# A minibinder against a bacterial methylmalonyl-CoA mutase family protein

Target: MEQARIRVLVGKPGLDGHDRGAKVIARALRDGGMEVIYSGLHQTSEEIVEAAIQEDVDVIGLSILSGSHMTVFPRVKELLKEQNAEDIIVMGGGTLPEEDIEALIKGGYAEALFTPGTPTTDIIQWIKNRVYSKGI

Starting binder: PETEITVKNKYGTYLVRLVVDDDGAEDDLYDFAYYFSSLFEDDDDDDDDDEDKFWDAIDRFFDLFEGKNRYVVLRPINQ

The predicted pose of the binder on its target:
């Protein structure tokens, strides 16, 4: 039985200096058996996408607070399109207004946006289901 | 440049790959990797704050290479 390891970039773009949520997610993904590309704080959308392509990730996961989310998600999708890497799945989480969550998902800028109260096991399961469904 | 270290703690064994997009960073990166490795070198695993040390070291990596494009790759091994 041969199974490719899921590779997830965890990033916290923008000027927000609080990285506790991103570290919690990165730990959970690591402990769930995934390979984690942790990009740390204060990365630009350009840097995030560059790392994602260089590491050939399956998923970009953005830990984001309200204020930059309506800029960052569209910019990441634009950059992925420019690099012919639109097969990379984009998701995220954070404390975001419900109407903005709806707009980002309807606009195709993120496939899932989770709240801070979402159990990390649910996030892991979503990632597994989504990545493995590409093989069907 | 990049380099890779092995970290073992009570939660498992992990490869940690440190990546910095700066041609001039190689010596500093290898020196840091040696320091990072040394935090977990002995066979003593009774330190309950190993995870805190791990993430503190990652924070130091990001601080050391502030202003550069850099990231860390974490891969579990030896399940």
């Amino acid at each position: 039985m041969e199974q490719a390891r899921i590779r997830v970039l965890v990033g916290k773009p923008g000027l927000d200096g609080h990285d506790r949520g991103a570290k919690v997610i990165a730990r959970a993904l690591r402990d769930g058996g995934m390979e984690v590309i942790y990009s740390g704080l204060h990365q630009t959308s350009e840097e995030i996408v560059e790392a994602a392509i260089q590491e050939d990730v399956d998923v970009i996961g953005l830990s984001i607070l309200s204020g930059s989310h309506m800029t960052v998600f569209p910019r990441v999708k634009e950059l992925l399109k420019e690099q012919n890497a639109e097969d990379i799945i984009v998701m995220g989480g954070g404390t975001l207004p419900e109407e903005d969550i709806e707009a980002l998902i309807k606009g195709g800028y993120a496939e899932a946006l989770f709240t801070p109260g979402t159990p990390t096991t649910d996030i892991i399961q979503w990632i597994k289901n989504r990545v493995y469904s590409k093989g069907i | 440049p990049e380099t890779e270290i092995t970290v073992k703690n009570k939660y498992g064994t992990y490869l940690v790959r440190l990546v910095v997009d700066d041609d001039g960073a190689e010596d500093d990166l290898y020196d840091f990797a040696y320091y990072f490795s040394s935090l977990f070198e002995d066979d003593d695993d009774d330190d309950d704050d190993d995870e805190d040390k791990f993430w503190d070291a990652i924070d130091r990596f990001f601080d050391l290479f502030e202003g550069k494009n850099r990231y860390v790759v974490l891969r579990p091994i030896n399940q």

All structures and binding outcomes here are computed predictions, with no measured affinities behind them.

## The third strand and second helix

Q: Binder F54 grazes target R30, binder R70 grazes target S39 and Q43, and binder V73 rests on target E35, I37 and E55. What do the swaps F54->D, R70->Y and V73->W do?

A: This candidate is predicted to bind much more weakly than the starting design, which remains the reference. No reliable pose emerges. Tryptophan may crowd the strand, or aspartate may unsettle the helix.

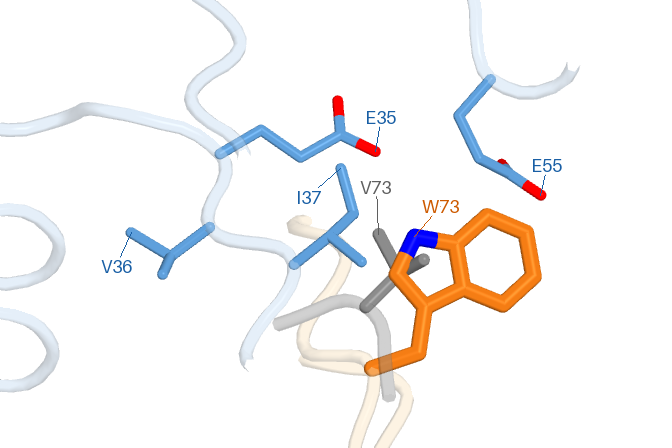
V73->W beside target E35, I37 and E55, with the old side chain gray, the new one orange and target residues blue. Throughout, dashed lines are the polar contacts of just the one model drawn; the text follows the consensus of the predictions, so the two can differ.

Q: Binder R17 forms a salt bridge with target E55, while binder E51 bridges to target R27 and R30. How does R17->S, E51->Q and F54->L compare?

A: It is a poorer predicted binder. S17 loses contact, Q51 keeps only a hydrogen bond to target R30, and L54 still grazes that arginine. Lost charge pairing is the likely cost.

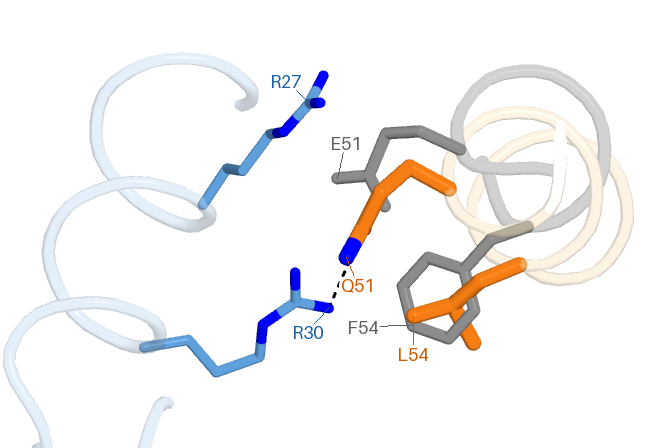
E51->Q and F54->L near target R27 and R30.

Q: Binder Y71 lies against target I37, A51 and E55, hydrogen-bonding to the last. Binder L74 pairs its backbone with target V36. What follows from Y71->E and L74->Y, along with F54->L?

A: Predicted binding is far weaker, and the model cannot place the binder with confidence. One suspect is the new glutamate, which would put negative charge beside target E55.

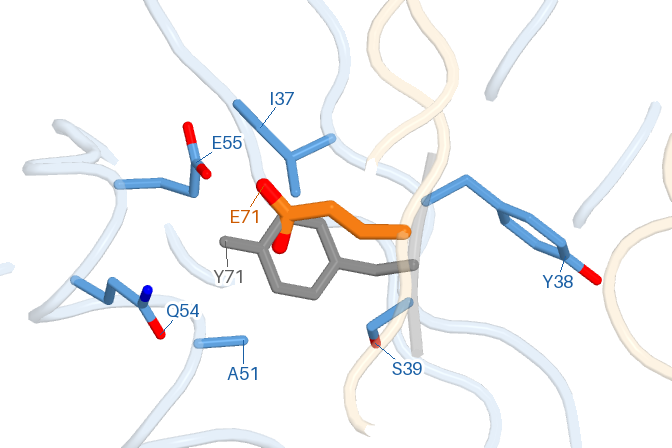
Y71->E near target I37, A51 and E55.

Q: Binder Y14 touches target R30 and hydrogen-bonds to D31; binder F62 covers target Y38, S39 and G40. What about Y14->E and F62->Y, with E51->A at the arginine pair?

A: The candidate is predicted to bind more weakly. E14 makes no lasting contact and A51 only brushes target R27. Y62 adds hydrogen bonds to the backbone of target Y38 and G40, apparently too little to offset those losses.

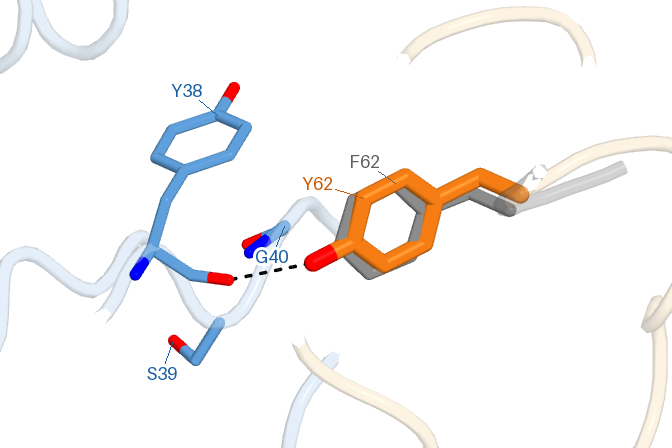
F62->Y against target Y38, S39 and G40.

Q: Binder D59 forms a salt bridge with target K23. What happens when D59->L joins R17->K and Y71->L, both facing target E55?

A: A poorer predicted binder results. K17 preserves its salt bridge, but L59 loses the target. L71 touches target I37 and E55 without the hydrogen bond or the A51 contact. Both leucines remove polar interactions, which may explain the decline.

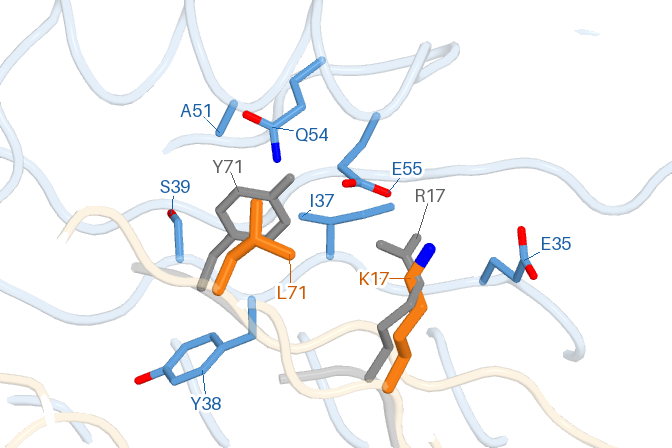
Y71->L and R17->K near target I37 and E55.

## The loop and the aromatic contacts

Q: Binder D21 sits near the like-charged target E50, and binder N69 touches target E47 and hydrogen-bonds to E50. How do D21->W and N69->R fare, with V73->T on the strand?

A: Predicted binding is about unchanged, so the reference stays. W21 rests on target E50 and Q54, and R69 gains a salt bridge to E50, but T73 retains only target I37. Gains and losses may cancel.

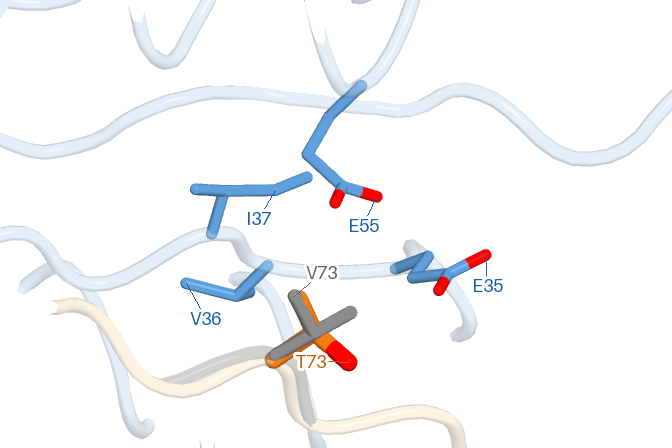
V73->T beside target E35, I37 and E55.

Q: Binder R75 lies against target E35. What comes of R75->Q together with F62->L and Y71->I, which replace the rings over target G40 and A51?

A: The candidate is predicted to bind far more weakly. Q75 still touches target E35, but L62 no longer reaches G40, and I71 loses A51 and the E55 hydrogen bond. Branched side chains seem to cover these surfaces less well than rings.

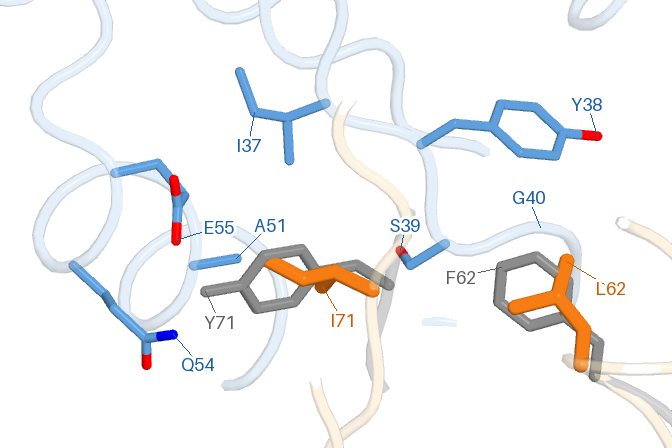
Y71->I and F62->L near target I37, Y38, G40 and E55.

Q: Binder E66 has no stable target contact. What does E66->K do alongside F62->Y, over target Y38, and N69->Q, by target E47?

A: The prediction hardly moves, and nothing is carried forward. K66 stays out of contact, Y62 again hydrogen-bonds to the target backbone, and Q69 bonds to the backbone of target E47 instead of to E50. Extra hydrogen bonds need not help, perhaps because they replace bonds to water.

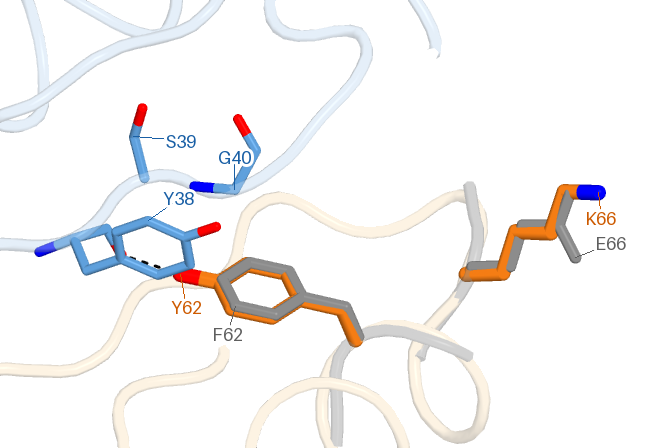
F62->Y and E66->K, with target Y38, S39 and G40.

Q: Binder Y14 contacts target R30 and D31, and binder L74 pairs with target V36. What is the effect of Y14->G, L74->W and F62->L?

A: Weaker binding is predicted. G14 scarcely reaches target R30, and L62 again misses G40. W74 presses on target R27 and R30, while binder E51 loses its R30 bridge and binder W55 its R27 contact. The bulky ring may displace useful neighbours.

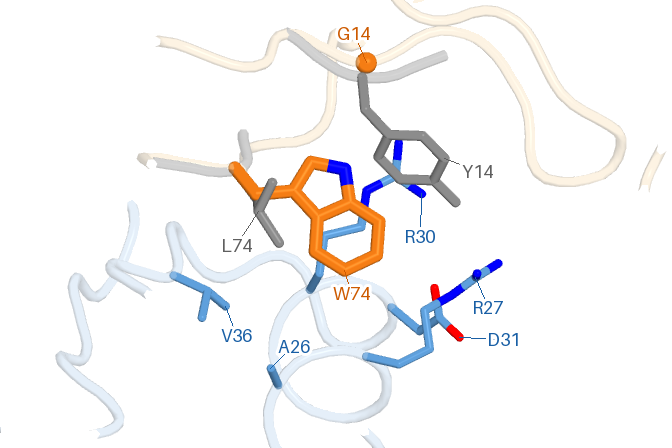
L74->W and Y14->G near target R27, R30, D31 and V36.

Q: Binder F36 has no steady target contact, N69 meets target E47 and E50, and L74 pairs with target V36. How does F36->M, N69->Q and L74->I compare?

A: It is predicted to bind more tightly and becomes the reference, carrying all three swaps forward. M36 stays off the interface, Q69 bonds to the backbone of target E47, and I74 adds contact with target R30. Isoleucine's preference for strands may help, though no swap is isolated.

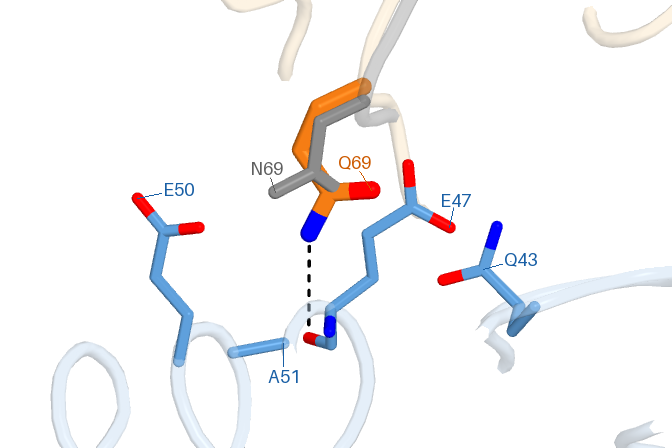
N69->Q near target E47 and E50.

## The charged rim and the central patch

Q: Binder I58 rests on target Y38. What do I58->K, R17->K and R75->G do, the latter two facing target E55 and E35?

A: This is a much poorer predicted binder than the new reference. K17 keeps its bridge. K58 gains one to target D19 but sits near the positive K23, and G75 barely reaches the target. Charge repulsion and a floppier strand are both plausible causes.

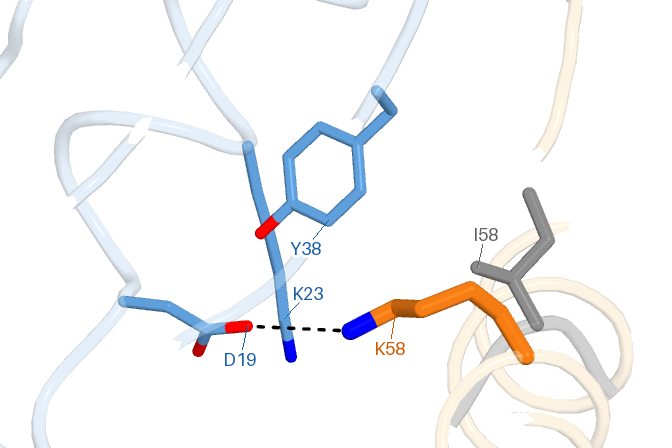
I58->K among target D19, K23 and Y38.

Q: Binder Y14 leans on target R30, while binder R17 and E51 supply salt bridges. What about Y14->F, R17->Q and E51->M?

A: The candidate is predicted to bind more weakly. F14 still touches target R30 and M51 touches R27, but Q17 loses contact, and the bridges from both positions vanish. Nonpolar contact appears a poor substitute for charge pairing.

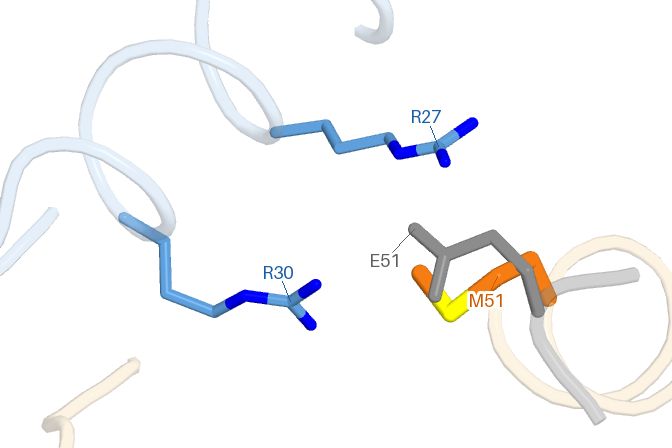
E51->M beside target R27 and R30.

Q: Binder P76 touches target G33 and M34, and its backbone hydrogen-bonds to target R5. What happens with P76->R plus the ring swaps F62->Y and Y71->H, on either side of target Y38?

A: Predicted binding stays roughly level, and the reference holds. R76 keeps only the backbone bond, while Y62 retains its packing. H71 preserves the contacts with target I37 and A51 and the E55 hydrogen bond, suggesting that a ring with a donor suits this site.

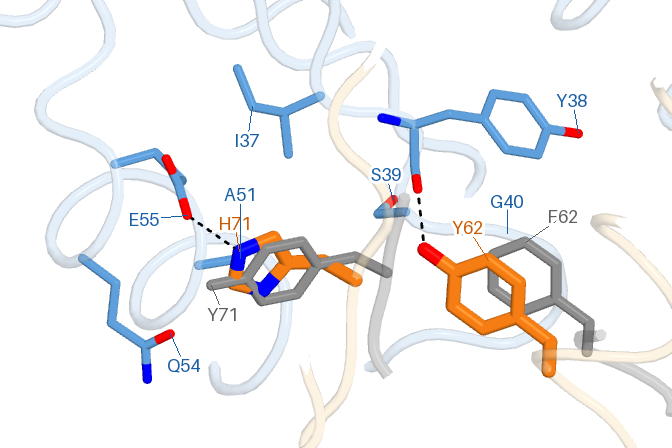
Y71->H and F62->Y near target I37, Y38, G40 and E55.

Q: Binder E51 and I74 both meet target R30, and binder Y71 hydrogen-bonds to target E55. What follows from E51->Q, Y71->I and I74->N?

A: Predicted binding weakens sharply, with no dependable pose to inspect. Removing a charge, a polar ring and a hydrophobic strand residue at once probably undermines several anchors.

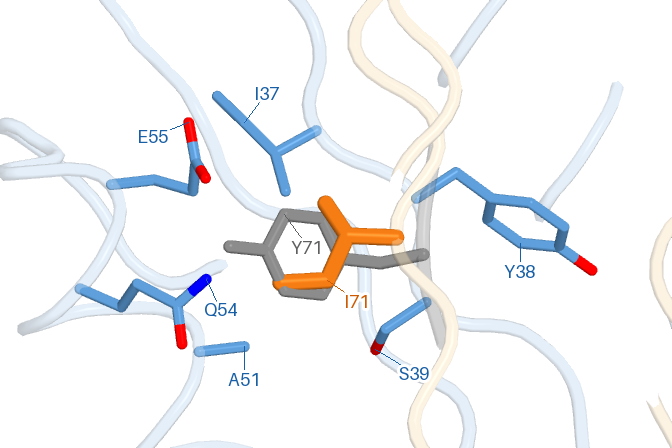
Y71->I near target I37, A51 and E55.

Q: Binder W55 spans target K23, A26, R27 and Y38. How does W55->Q fare with F62->H, over target G40, and Q69->N, by target E47?

A: It makes a poorer predicted binder. Q55 touches only target K23. H62 keeps its packing and bonds to the backbone of target Y38, and N69 regains its E50 hydrogen bond. Losing tryptophan's broad surface is the likeliest cost.

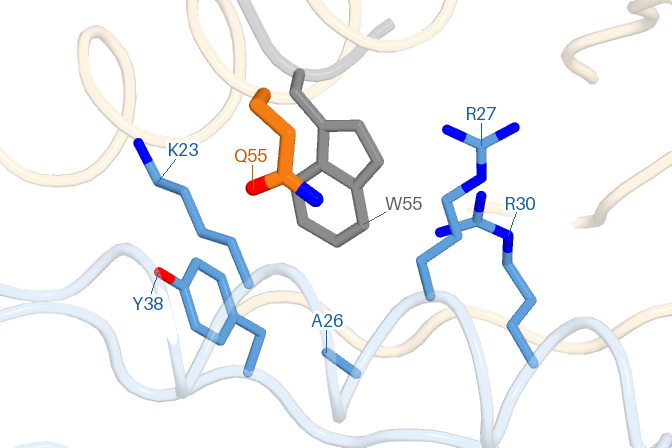
W55->Q near target K23, A26, R27 and Y38.

## Around target R30

Q: Binder Y14 and E51 contact target R30, and binder P76 sits by target R5, G33 and M34. What do Y14->I, E51->D and P76->L do?

A: The model predicts weaker binding. The pose shifts: L76 now pairs with target V36 and binder I74 with target Y38, suggesting a slipped strand. I14 loses contact, the shorter D51 bridges only to target R27, and binder R17 loses its bridge to target E55.

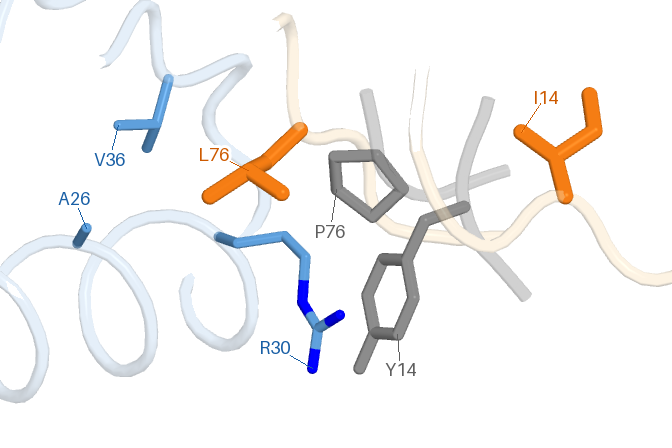
P76->L and Y14->I near target A26, R30 and V36, with the old binder laid onto the new pose.

Q: Binder E51 pairs with target R27 and R30, D59 with target K23, and I74 with target V36. What comes of E51->S, D59->E and I74->V?

A: This candidate is predicted to bind more weakly. E59 and V74 keep the main contacts of their predecessors, whereas S51 offers just a hydrogen bond to target R27. The missing salt bridges again look responsible.

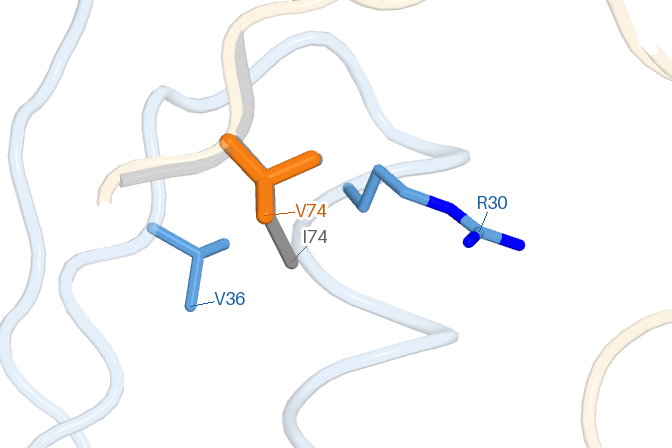
I74->V beside target R30 and V36.

Q: Binder N9 and S37 have no lasting target contacts, and binder Y11 brushes target R27. How does N9->L, Y11->S and S37->A compare?

A: It is a better predicted binder, and all three swaps enter the reference. S11 hydrogen-bonds to target R30, L9 grazes that residue, and A37 stays off the interface. The new bond may help, as may alanine's preference for helices, but their shares are unknown.

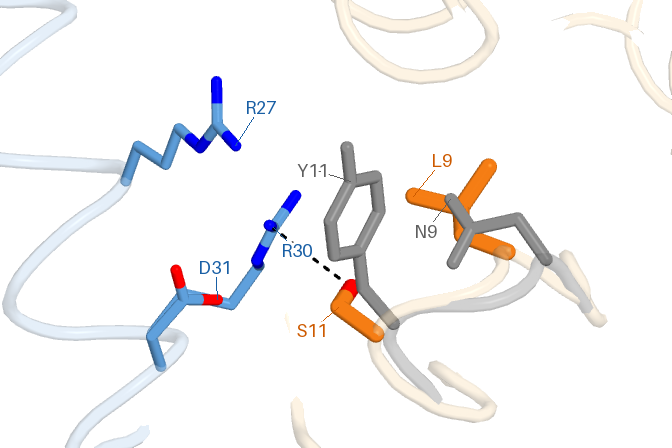
Y11->S and N9->L near target R27, R30 and D31.

Q: Binder F54 grazes target R30, V72 pairs its backbone with target Y38, and P76 contacts target R5, G33 and M34. What about F54->N, V72->Y and P76->N?

A: Much weaker binding is predicted. Y72 adds packing on target Y38, but N54 loses contact and N76 only skims target R5. Binder S11 loses its hydrogen bond, and binder W55 lets go of target A26 and R27. F54 may help hold the helix in place.

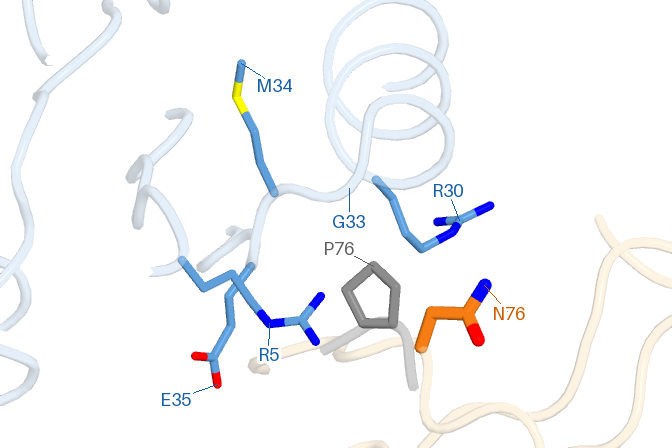
P76->N near target R5, G33 and M34.

## What the target wants

The best predicted binder carries N9->L, Y11->S, F36->M, S37->A, N69->Q and L74->I: PETEITVKLKSGTYLVRLVVDDDGAEDDLYDFAYYMASLFEDDDDDDDDDEDKFWDAIDRFFDLFEGKQRYVVIRPINQ

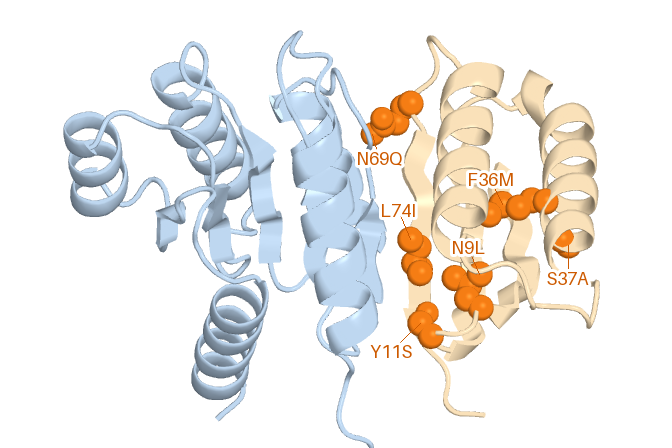
The whole final complex, with the target pale blue, the binder pale orange and side chains that differ from the start as orange spheres.

Because swaps always come in groups, preferences at single positions are inferences. The predictions favor a binder strand whose positions 72 and 74 pair with the backbone of target Y38 and V36, with a small branched residue at 73 and isoleucine at 74. They favor broad rings at binder 55 and 62, isoleucine at 58, and a hydrogen-bonding ring, tyrosine or histidine, at 71.

Around that core, they favor complementary charges: binder E51 for target R27 and R30, an acid at binder 59 for target K23, and binder R17 for target E55. Binder Y14 and S11 add contacts with target R30.

The predictions argue against neutralizing or shortening binder E51, replacing the rings with aliphatic side chains, putting bulky residues at 73 or 74, and placing polar residues at 54 or lysine at 58.